Redesigning a minibinder for glycine cleavage system H protein

The target is glycine cleavage system H protein from Vitrella brassicaformis.

Target sequence: MSRMLPVRLLMRRATCAAHRGLFVVGRPFSTYYSKSHEWFKVDGKVGTLGITNHAQEQLGEIVFVDLPDVGKSASKGSGLLSLESVKAVGEVYSPVDGKVIEQNGELSNNPKLVNEEPESNGWLAKIEFQGEVSGMLTRDEYDQFVKEEAA

Starting binder sequence: QYPFRIKYEFSDEEIEFYLEEIERVREEVGVDREEFERMSEEEQREVAERMLRRLVERVGLKGEELEKFLQYFAIMFRKLYGPVDSKFLSEVLQ

A model of the two together, with the target as the first chain:
Amino acid sequence: MSRMLPVRLLMRRATCAAHRGLFVVGRPFSTYYSKSHEWFKVDGKVGTLGITNHAQEQLGEIVFVDLPDVGKSASKGSGLLSLESVKAVGEVYSPVDGKVIEQNGELSNNPKLVNEEPESNGWLAKIEFQGEVSGMLTRDEYDQFVKEEAA
Amino acid sequence: QYPFRIKYEFSDEEIEFYLEEIERVREEVGVDREEFERMSEEEQREVAERMLRRLVERVGLKGEELEKFLQYFAIMFRKLYGPVDSKFLSEVLQ
């Protein structure tokens, strides 16, 4: 029996399925994008923050990531950390109010991971937050924004 | 055309100038990355301070232009000699 369900139907039906108890379908996570080219992957109350492949291409070789200390307060729309490249120094802004609970320690000795795997192993920080993510784009909206920005 | 909120942006002309001066001073000091990595922290600081002093003398920049150059020096120092922590560089740049 095929069990291809859309993500939104799965979330609603997971409540009913949990009541009967035989299987737990893993929660889908949502990835959001900003016009300042951050991605934010949400799993429950924790979001993982990074920069997009488009952003790392524009910055060039990343030489240093000034990572936030664990425990630092993150404020939506405020600088959380900075990236230093051979061409520029830029700030990465937090998409939510919250608290940094993890930083990517591999970046201390291997900042090029941000260039090589920006949307996977090159993540920057994990933020614990409350409420919903707002004011961000879906992947399709972000791709359209990038296309229009390049024109 | 950077996608971020840019604190510093280095033009191709600025980069060319900065790299030329940094390379000349690196050659003058004569310490490569492998040699630097084997040095004590105190010796590493002395190398960085020597390079900085010579660069400031050579470039003749002041004020905001000097601050921009010093930011680029910090970036390139990490590229040339590997990751050093922010405390080390802040102490040198004072």

All structures and binding outcomes here are computed predictions, not laboratory measurements.

How is binding affected by changing the binder's Tyr8 to Asn and Gln71 to Leu? It hardly is, by prediction, so the starting design remains the parent, the best design so far on which each trial builds. Asn8 keeps the packing and the backbone hydrogen bond with target Val89, a bond that needs no particular side chain. Leu71 gives up glutamine's hydrogen bond to target Glu84 and its contact with Val89, with no apparent net cost.

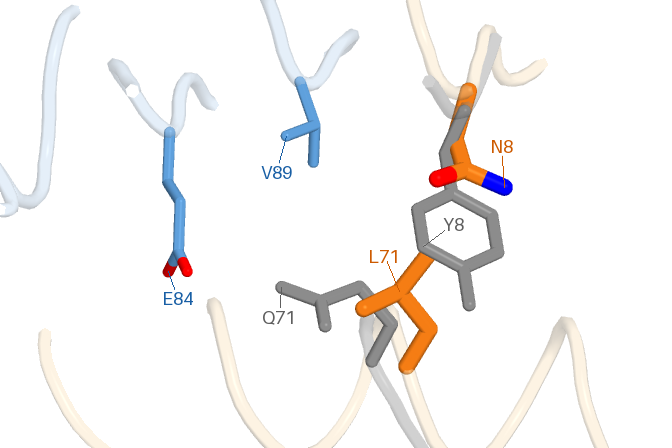
Tyr8 to Asn and Gln71 to Leu beside target Glu84 and Val89, with old side chains gray, new ones orange and target residues blue. Here and below, any dashes link polar atoms that lie close in one sampled model; some don't hold up in repeat predictions, and the text doesn't count them.

What should we expect from changing the parent's Tyr72 to Phe and Ile75 to Ala? Predicted binding is greatly impaired, and the parent stays. Phenylalanine lacks the hydroxyl that bonds to the backbone of target Val86, and alanine lacks most of the bulk that rests against target Val63 and Glu84. The variant has no reliable modelled pose, so neither loss can be singled out.

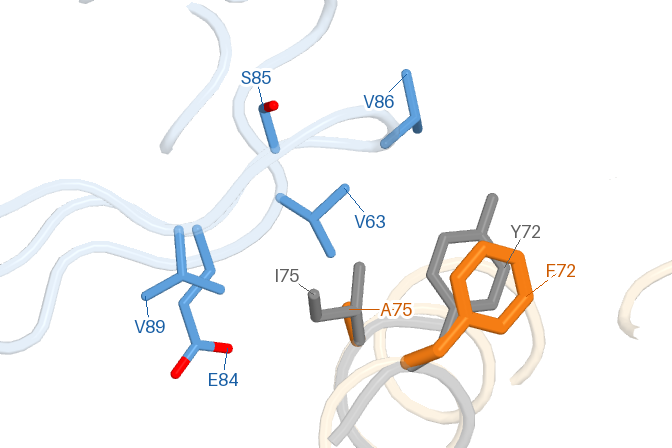
Tyr72 to Phe and Ile75 to Ala, overlaid on the parent's pose near target Val63, Glu84 and Val86.

Does changing Phe4 to Pro and Arg5 to Phe make a better or a worse binder? A better one, in the prediction, and it becomes the parent. Previously, Phe4 lay against target His37, Ala55 and Leu59, and Arg5 against target Tyr93. Now Phe5 covers the first three and also reaches target Ile51, Leu83 and Gly90, while keeping the backbone bond to Glu91. Pro4 hydrogen bonds through its backbone to target Tyr93, and the binder's Lys7 gains a salt bridge with target Glu91. The ring seems to fill this largely nonpolar patch better from position 5, though the trial does not separate the two replacements.

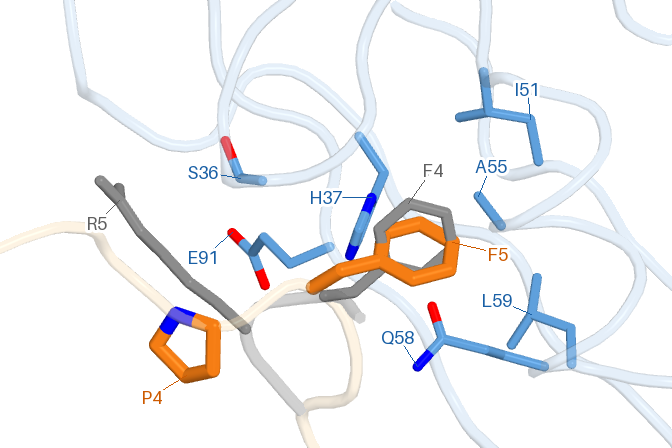
Phe4 to Pro and Arg5 to Phe, with target His37, Ile51, Ala55, Leu59 and Glu91.

What happens to binding when the binder's Pro3 goes to Phe and Ile6 to Gln? It is predicted to suffer badly, so neither is kept. In the parent, Pro3 rests on target Tyr93 and Ile6 on target Leu59 and Ala88, but the variant cannot be placed with confidence. Losing proline's rigidity, or putting a polar amide against nonpolar neighbors, could be responsible.

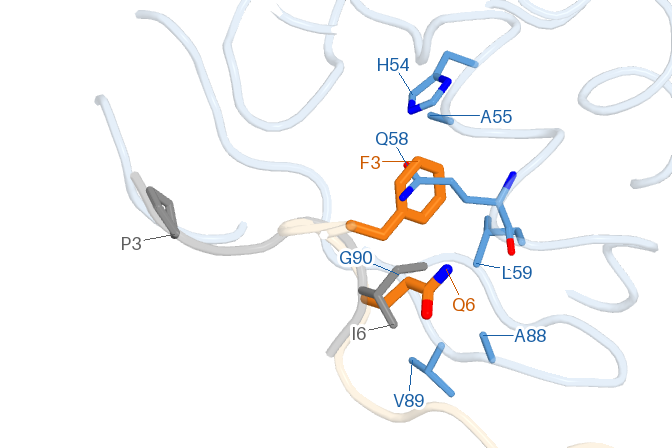
Pro3 to Phe and Ile6 to Gln, overlaid on the parent's pose near target Gln58, Leu59 and Ala88.

How does a binder with Ile6 to Leu and Tyr72 to Phe compare with the parent? Its expected binding improves, and both replacements carry forward. Leu6 stays on target Leu59 and trades Ala88 for Gln58. Phe72 loses the hydrogen bond to target Val86 and only grazes that residue. Leucine's different branching may suit the surface, although the credit cannot be divided. The tyrosine hydroxyl, at least, looks dispensable here.

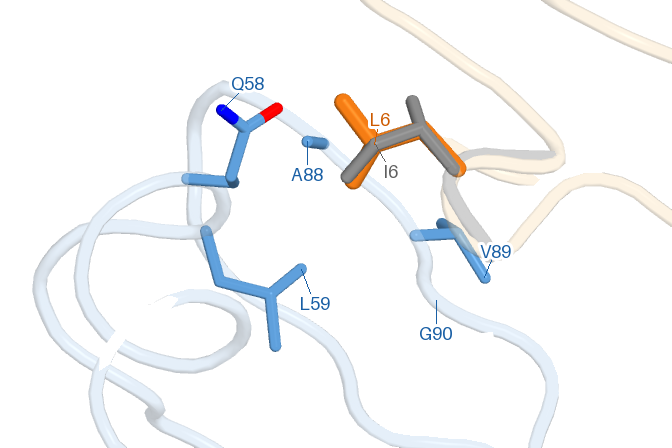
Ile6 to Leu, with target Gln58, Leu59 and Ala88.

Is the binder better or worse after changing its Pro4 to Asp and its own Lys87 to Arg? Worse, as modelled, and the parent stands. Asp4 retains the backbone bond to target Tyr93. Arg87 loses lysine's faint contact with target Asp69, and the binder's Lys79 comes away from target Val86. These small shifts explain little, but proline may help hold the loop in shape.

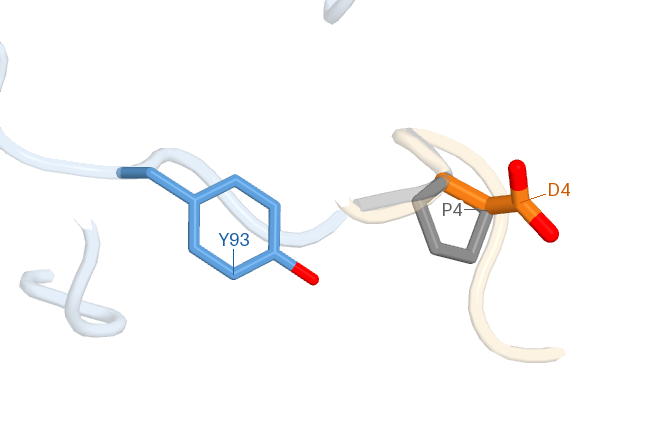
Pro4 to Asp beside target Tyr93.

How does binding respond to Glu9 to His and Ile15 to Leu in the binder? Very negatively, according to the prediction, and both are dropped. Before and after, position 9 only brushes target Lys87 and Ala88, and position 15 does the same with target Val86 and Lys87. The binder's Lys7 even gains packing against target Val89, so the contacts do not account for the decline.

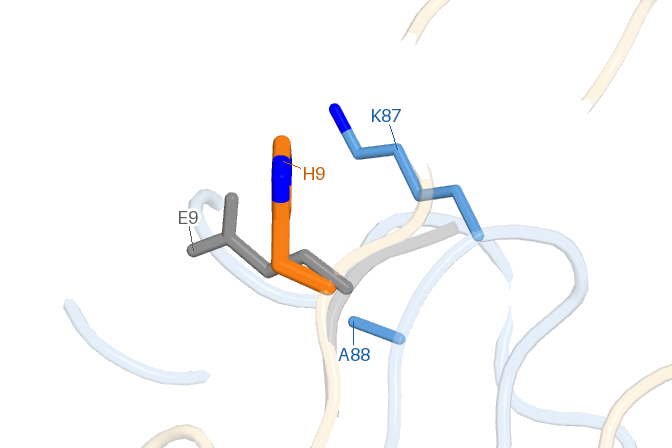
Glu9 to His beside target Lys87 and Ala88.

What is the expected result of changing only the parent's Ile75 to Ala? Binding is predicted to weaken, so the parent is unchanged. Ile75 sits in the binder's fourth helix against target Glu84 and Ser85, whereas alanine scarcely reaches them or Val63. The binder's Phe10, Phe72 and Met76 gain contact with target Val86, but in this parent that apparently fails to make up for the lost packing.

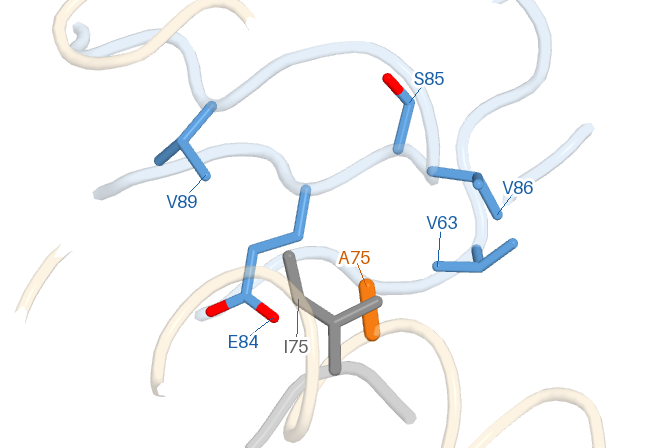
Ile75 to Ala, with target Val63, Glu84, Ser85 and Val86.

Would Tyr2 to Ile and Arg78 to Tyr give a better or a worse binder? A far worse one, computationally, and it is set aside. The parent's Tyr2 lies against target Lys35 and Phe145, while Arg78 rests on target Phe64 and forms a salt bridge with Glu84. The variant has no dependable pose, and losing either the ring at position 2 or the charge at 78 might be why.

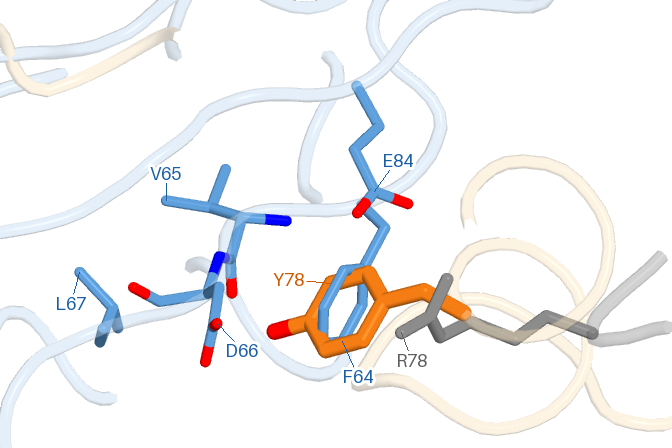
Arg78 to Tyr, overlaid on the parent's pose near target Phe64, Asp66 and Glu84.

How is binding affected by changing the binder's Phe5 to Asn and Phe10 to Glu? Predicted binding falls sharply, and neither replacement survives. In the parent, Phe5 fills the patch around target His37, Ile51 and Leu59, and Phe10 covers target Lys87, Ala88 and Val89. No convincing complex emerges for the variant. Small, polar asparagine is plausibly a poor match for the first patch, but Glu10 could contribute too.

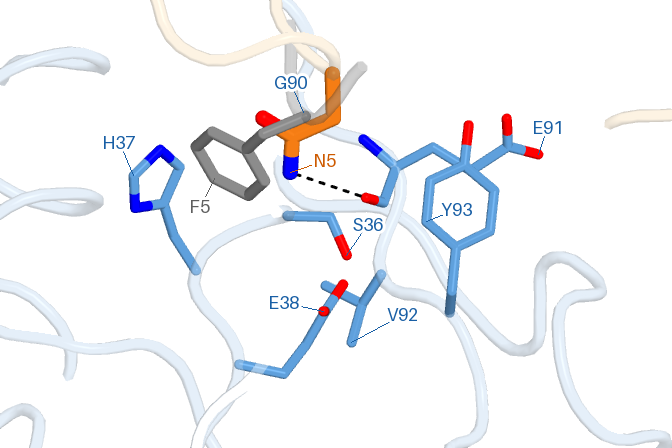
Phe5 to Asn, with target His37, Gly90, Glu91 and Tyr93.

Relative to the parent, what comes of the binder replacements Phe10 to Lys and Ile75 to Ala? Predicted binding improves, making this the new parent. Lys10 keeps the backbone pairing with target Lys87 and exchanges the ring's packing for contact with target Val86 and hydrogen bonds to the backbones of both. Its long, amine-tipped side chain suits exposed carbonyl oxygens.

Where Ile75 met target Glu84 and Ser85, Ala75 joins the binder's Phe72 and Met76 around target Val86, and Gln71 bonds to the backbone of target Ser85. The binder does lose Tyr8's backbone bond to target Val89 and Lys79's contact with target Val86. Since Ala75 alone hurt this same parent, Lys10 makes the difference, either by itself or in cooperation with the smaller residue.

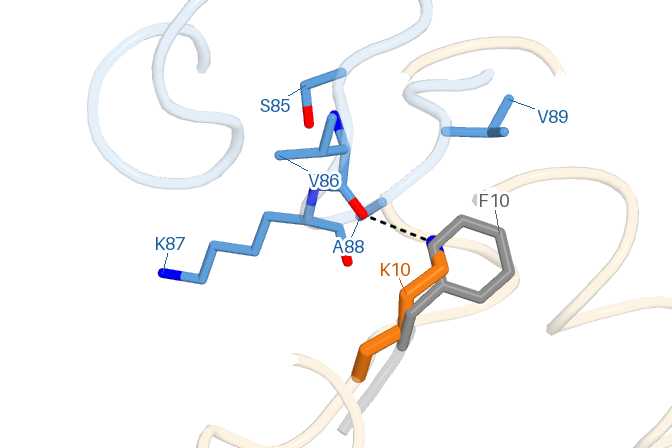
Phe10 to Lys, with target Ser85, Val86 and Lys87.

Do Lys7 to Phe and Gln71 to Val leave the binder better or worse? Much worse, in the computed comparison, so the parent holds. Lys7 pairs its backbone with target Val89, while Gln71 touches that valine and bonds to target Ser85. The variant's placement is too uncertain to give new contacts. Valine cannot make glutamine's side-chain bond, but an earlier parent tolerated leucine there, so the cause may be Phe7 or a newer role for Gln71.

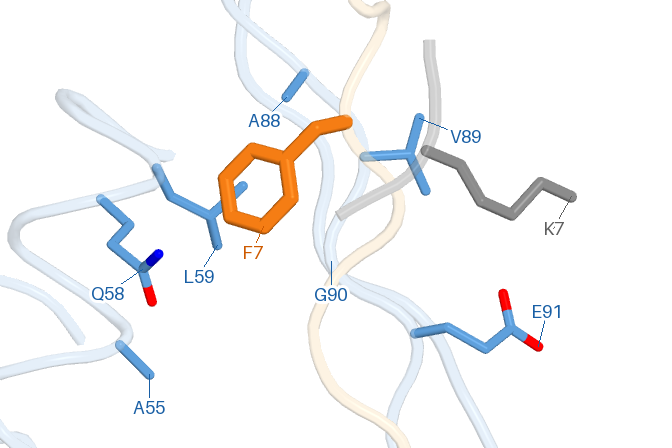
Lys7 to Phe, overlaid on the parent's pose near target Val89, Gly90 and Glu91.

How does changing the binder's Ile22 to Val affect binding? Positively, by prediction, and Val22 joins the parent. This position in the first helix makes no lasting contact with the target as either residue, so the interface offers no explanation. Removing one methyl group might adjust how the binder's own helices fit together.

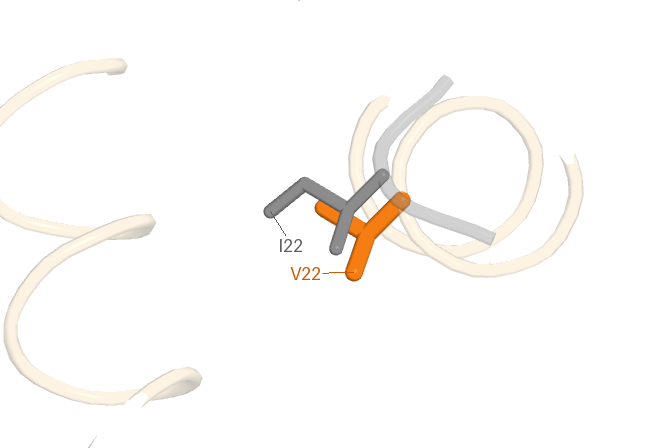
Ile22 to Val, with no target residue near enough to show.

What is the outlook for changing the parent's Glu9 to Gln and Ser90 to Lys? Expected binding is comparable, and the parent is retained. Gln9 skims target Lys87 and Ala88 just as glutamate did, and position 90, in the fifth helix, has no stable target contact either way. A negative charge at position 9 therefore seems unnecessary.

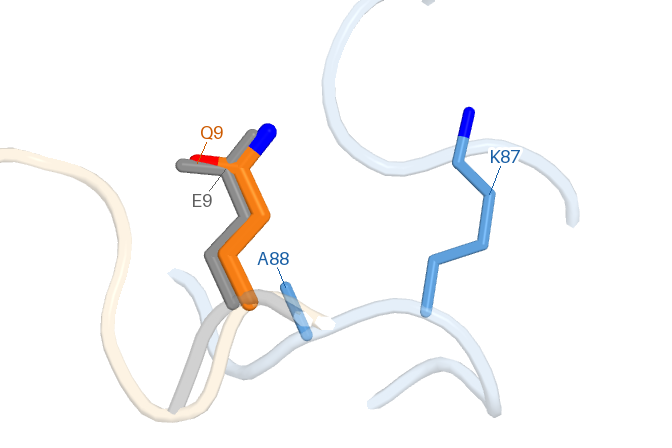
Glu9 to Gln beside target Lys87 and Ala88.

Is a binder with Leu19 to Arg and Gly82 to Pro better or worse? Far worse, as predicted, and both replacements are discarded. Neither position steadily engages the target before or after, though the binder's Met76 loses contact with target Val86. The harm is probably indirect: arginine may disturb packing around the first helix, or proline may restrict a loop that needs glycine's flexibility.

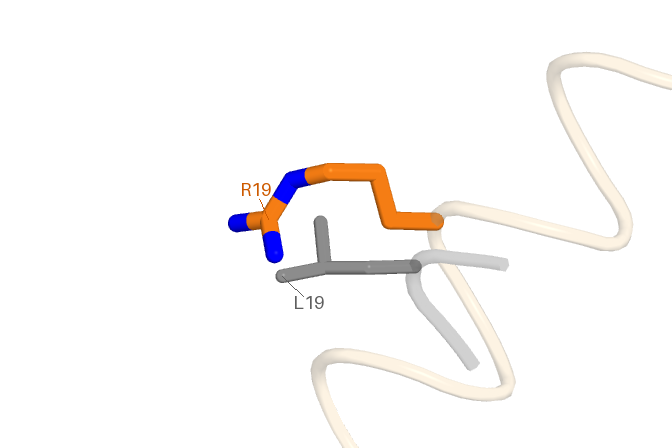
Leu19 to Arg, with no target residue near enough to show.

The best design overall is the parent that gained Ile22 to Val. It also carries Phe4 to Pro, Arg5 to Phe, Ile6 to Leu, Phe10 to Lys, Tyr72 to Phe and Ile75 to Ala. Its interface is modelled with confidence, and its predicted binding is far better than that of the starting design.

Final binder sequence: QYPPFLKYEKSDEEIEFYLEEVERVREEVGVDREEFERMSEEEQREVAERMLRRLVERVGLKGEELEKFLQFFAAMFRKLYGPVDSKFLSEVLQ

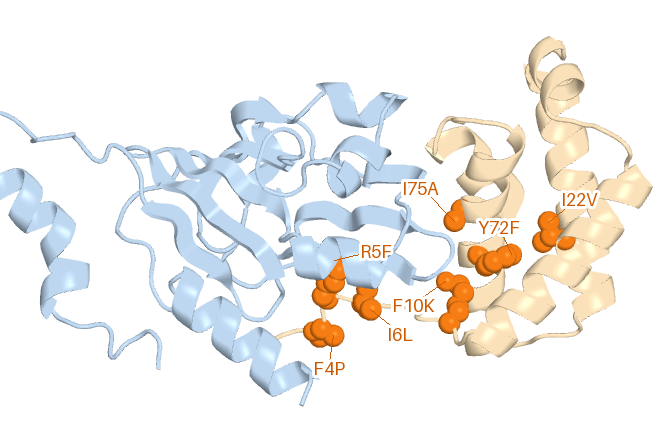
The final complex, with the target pale blue, the binder pale orange and side chains that differ from the start as orange spheres.

Against this target, the predictions favor an N-terminal loop whose backbone pairs with target Glu91, Val89 and Lys87 through binder positions 5, 7 and 10. They prefer an aromatic ring at 5 for the patch around target His37, Ile51, Ala55 and Leu59, flanked by proline at 4 and nonpolar leucine at 6. Lysine at 10 adds hydrogen bonds to the target backbone, and Tyr2 lies against target Lys35 and Phe145 while bonding to Glu149.

On the binder's fourth helix, they favor nonpolar Phe72, Ala75 and Met76 around target Val86, with the small alanine succeeding only alongside Lys10. Longer polar side chains border this cluster: Gln71 bonds to target Ser85, Arg78 lies on target Val63 and Phe64, and Lys79 forms a salt bridge with target Glu61.

The predictions discourage polar residues at binder positions 5 and 6, aromatic replacements at 3, 7 and 78, and giving up Tyr2 or Pro4. They also disfavor His9 with Leu15, and Arg19 with Pro82, despite little or no target contact. All of these warnings come from paired replacements, so they apply most firmly to the combinations tried.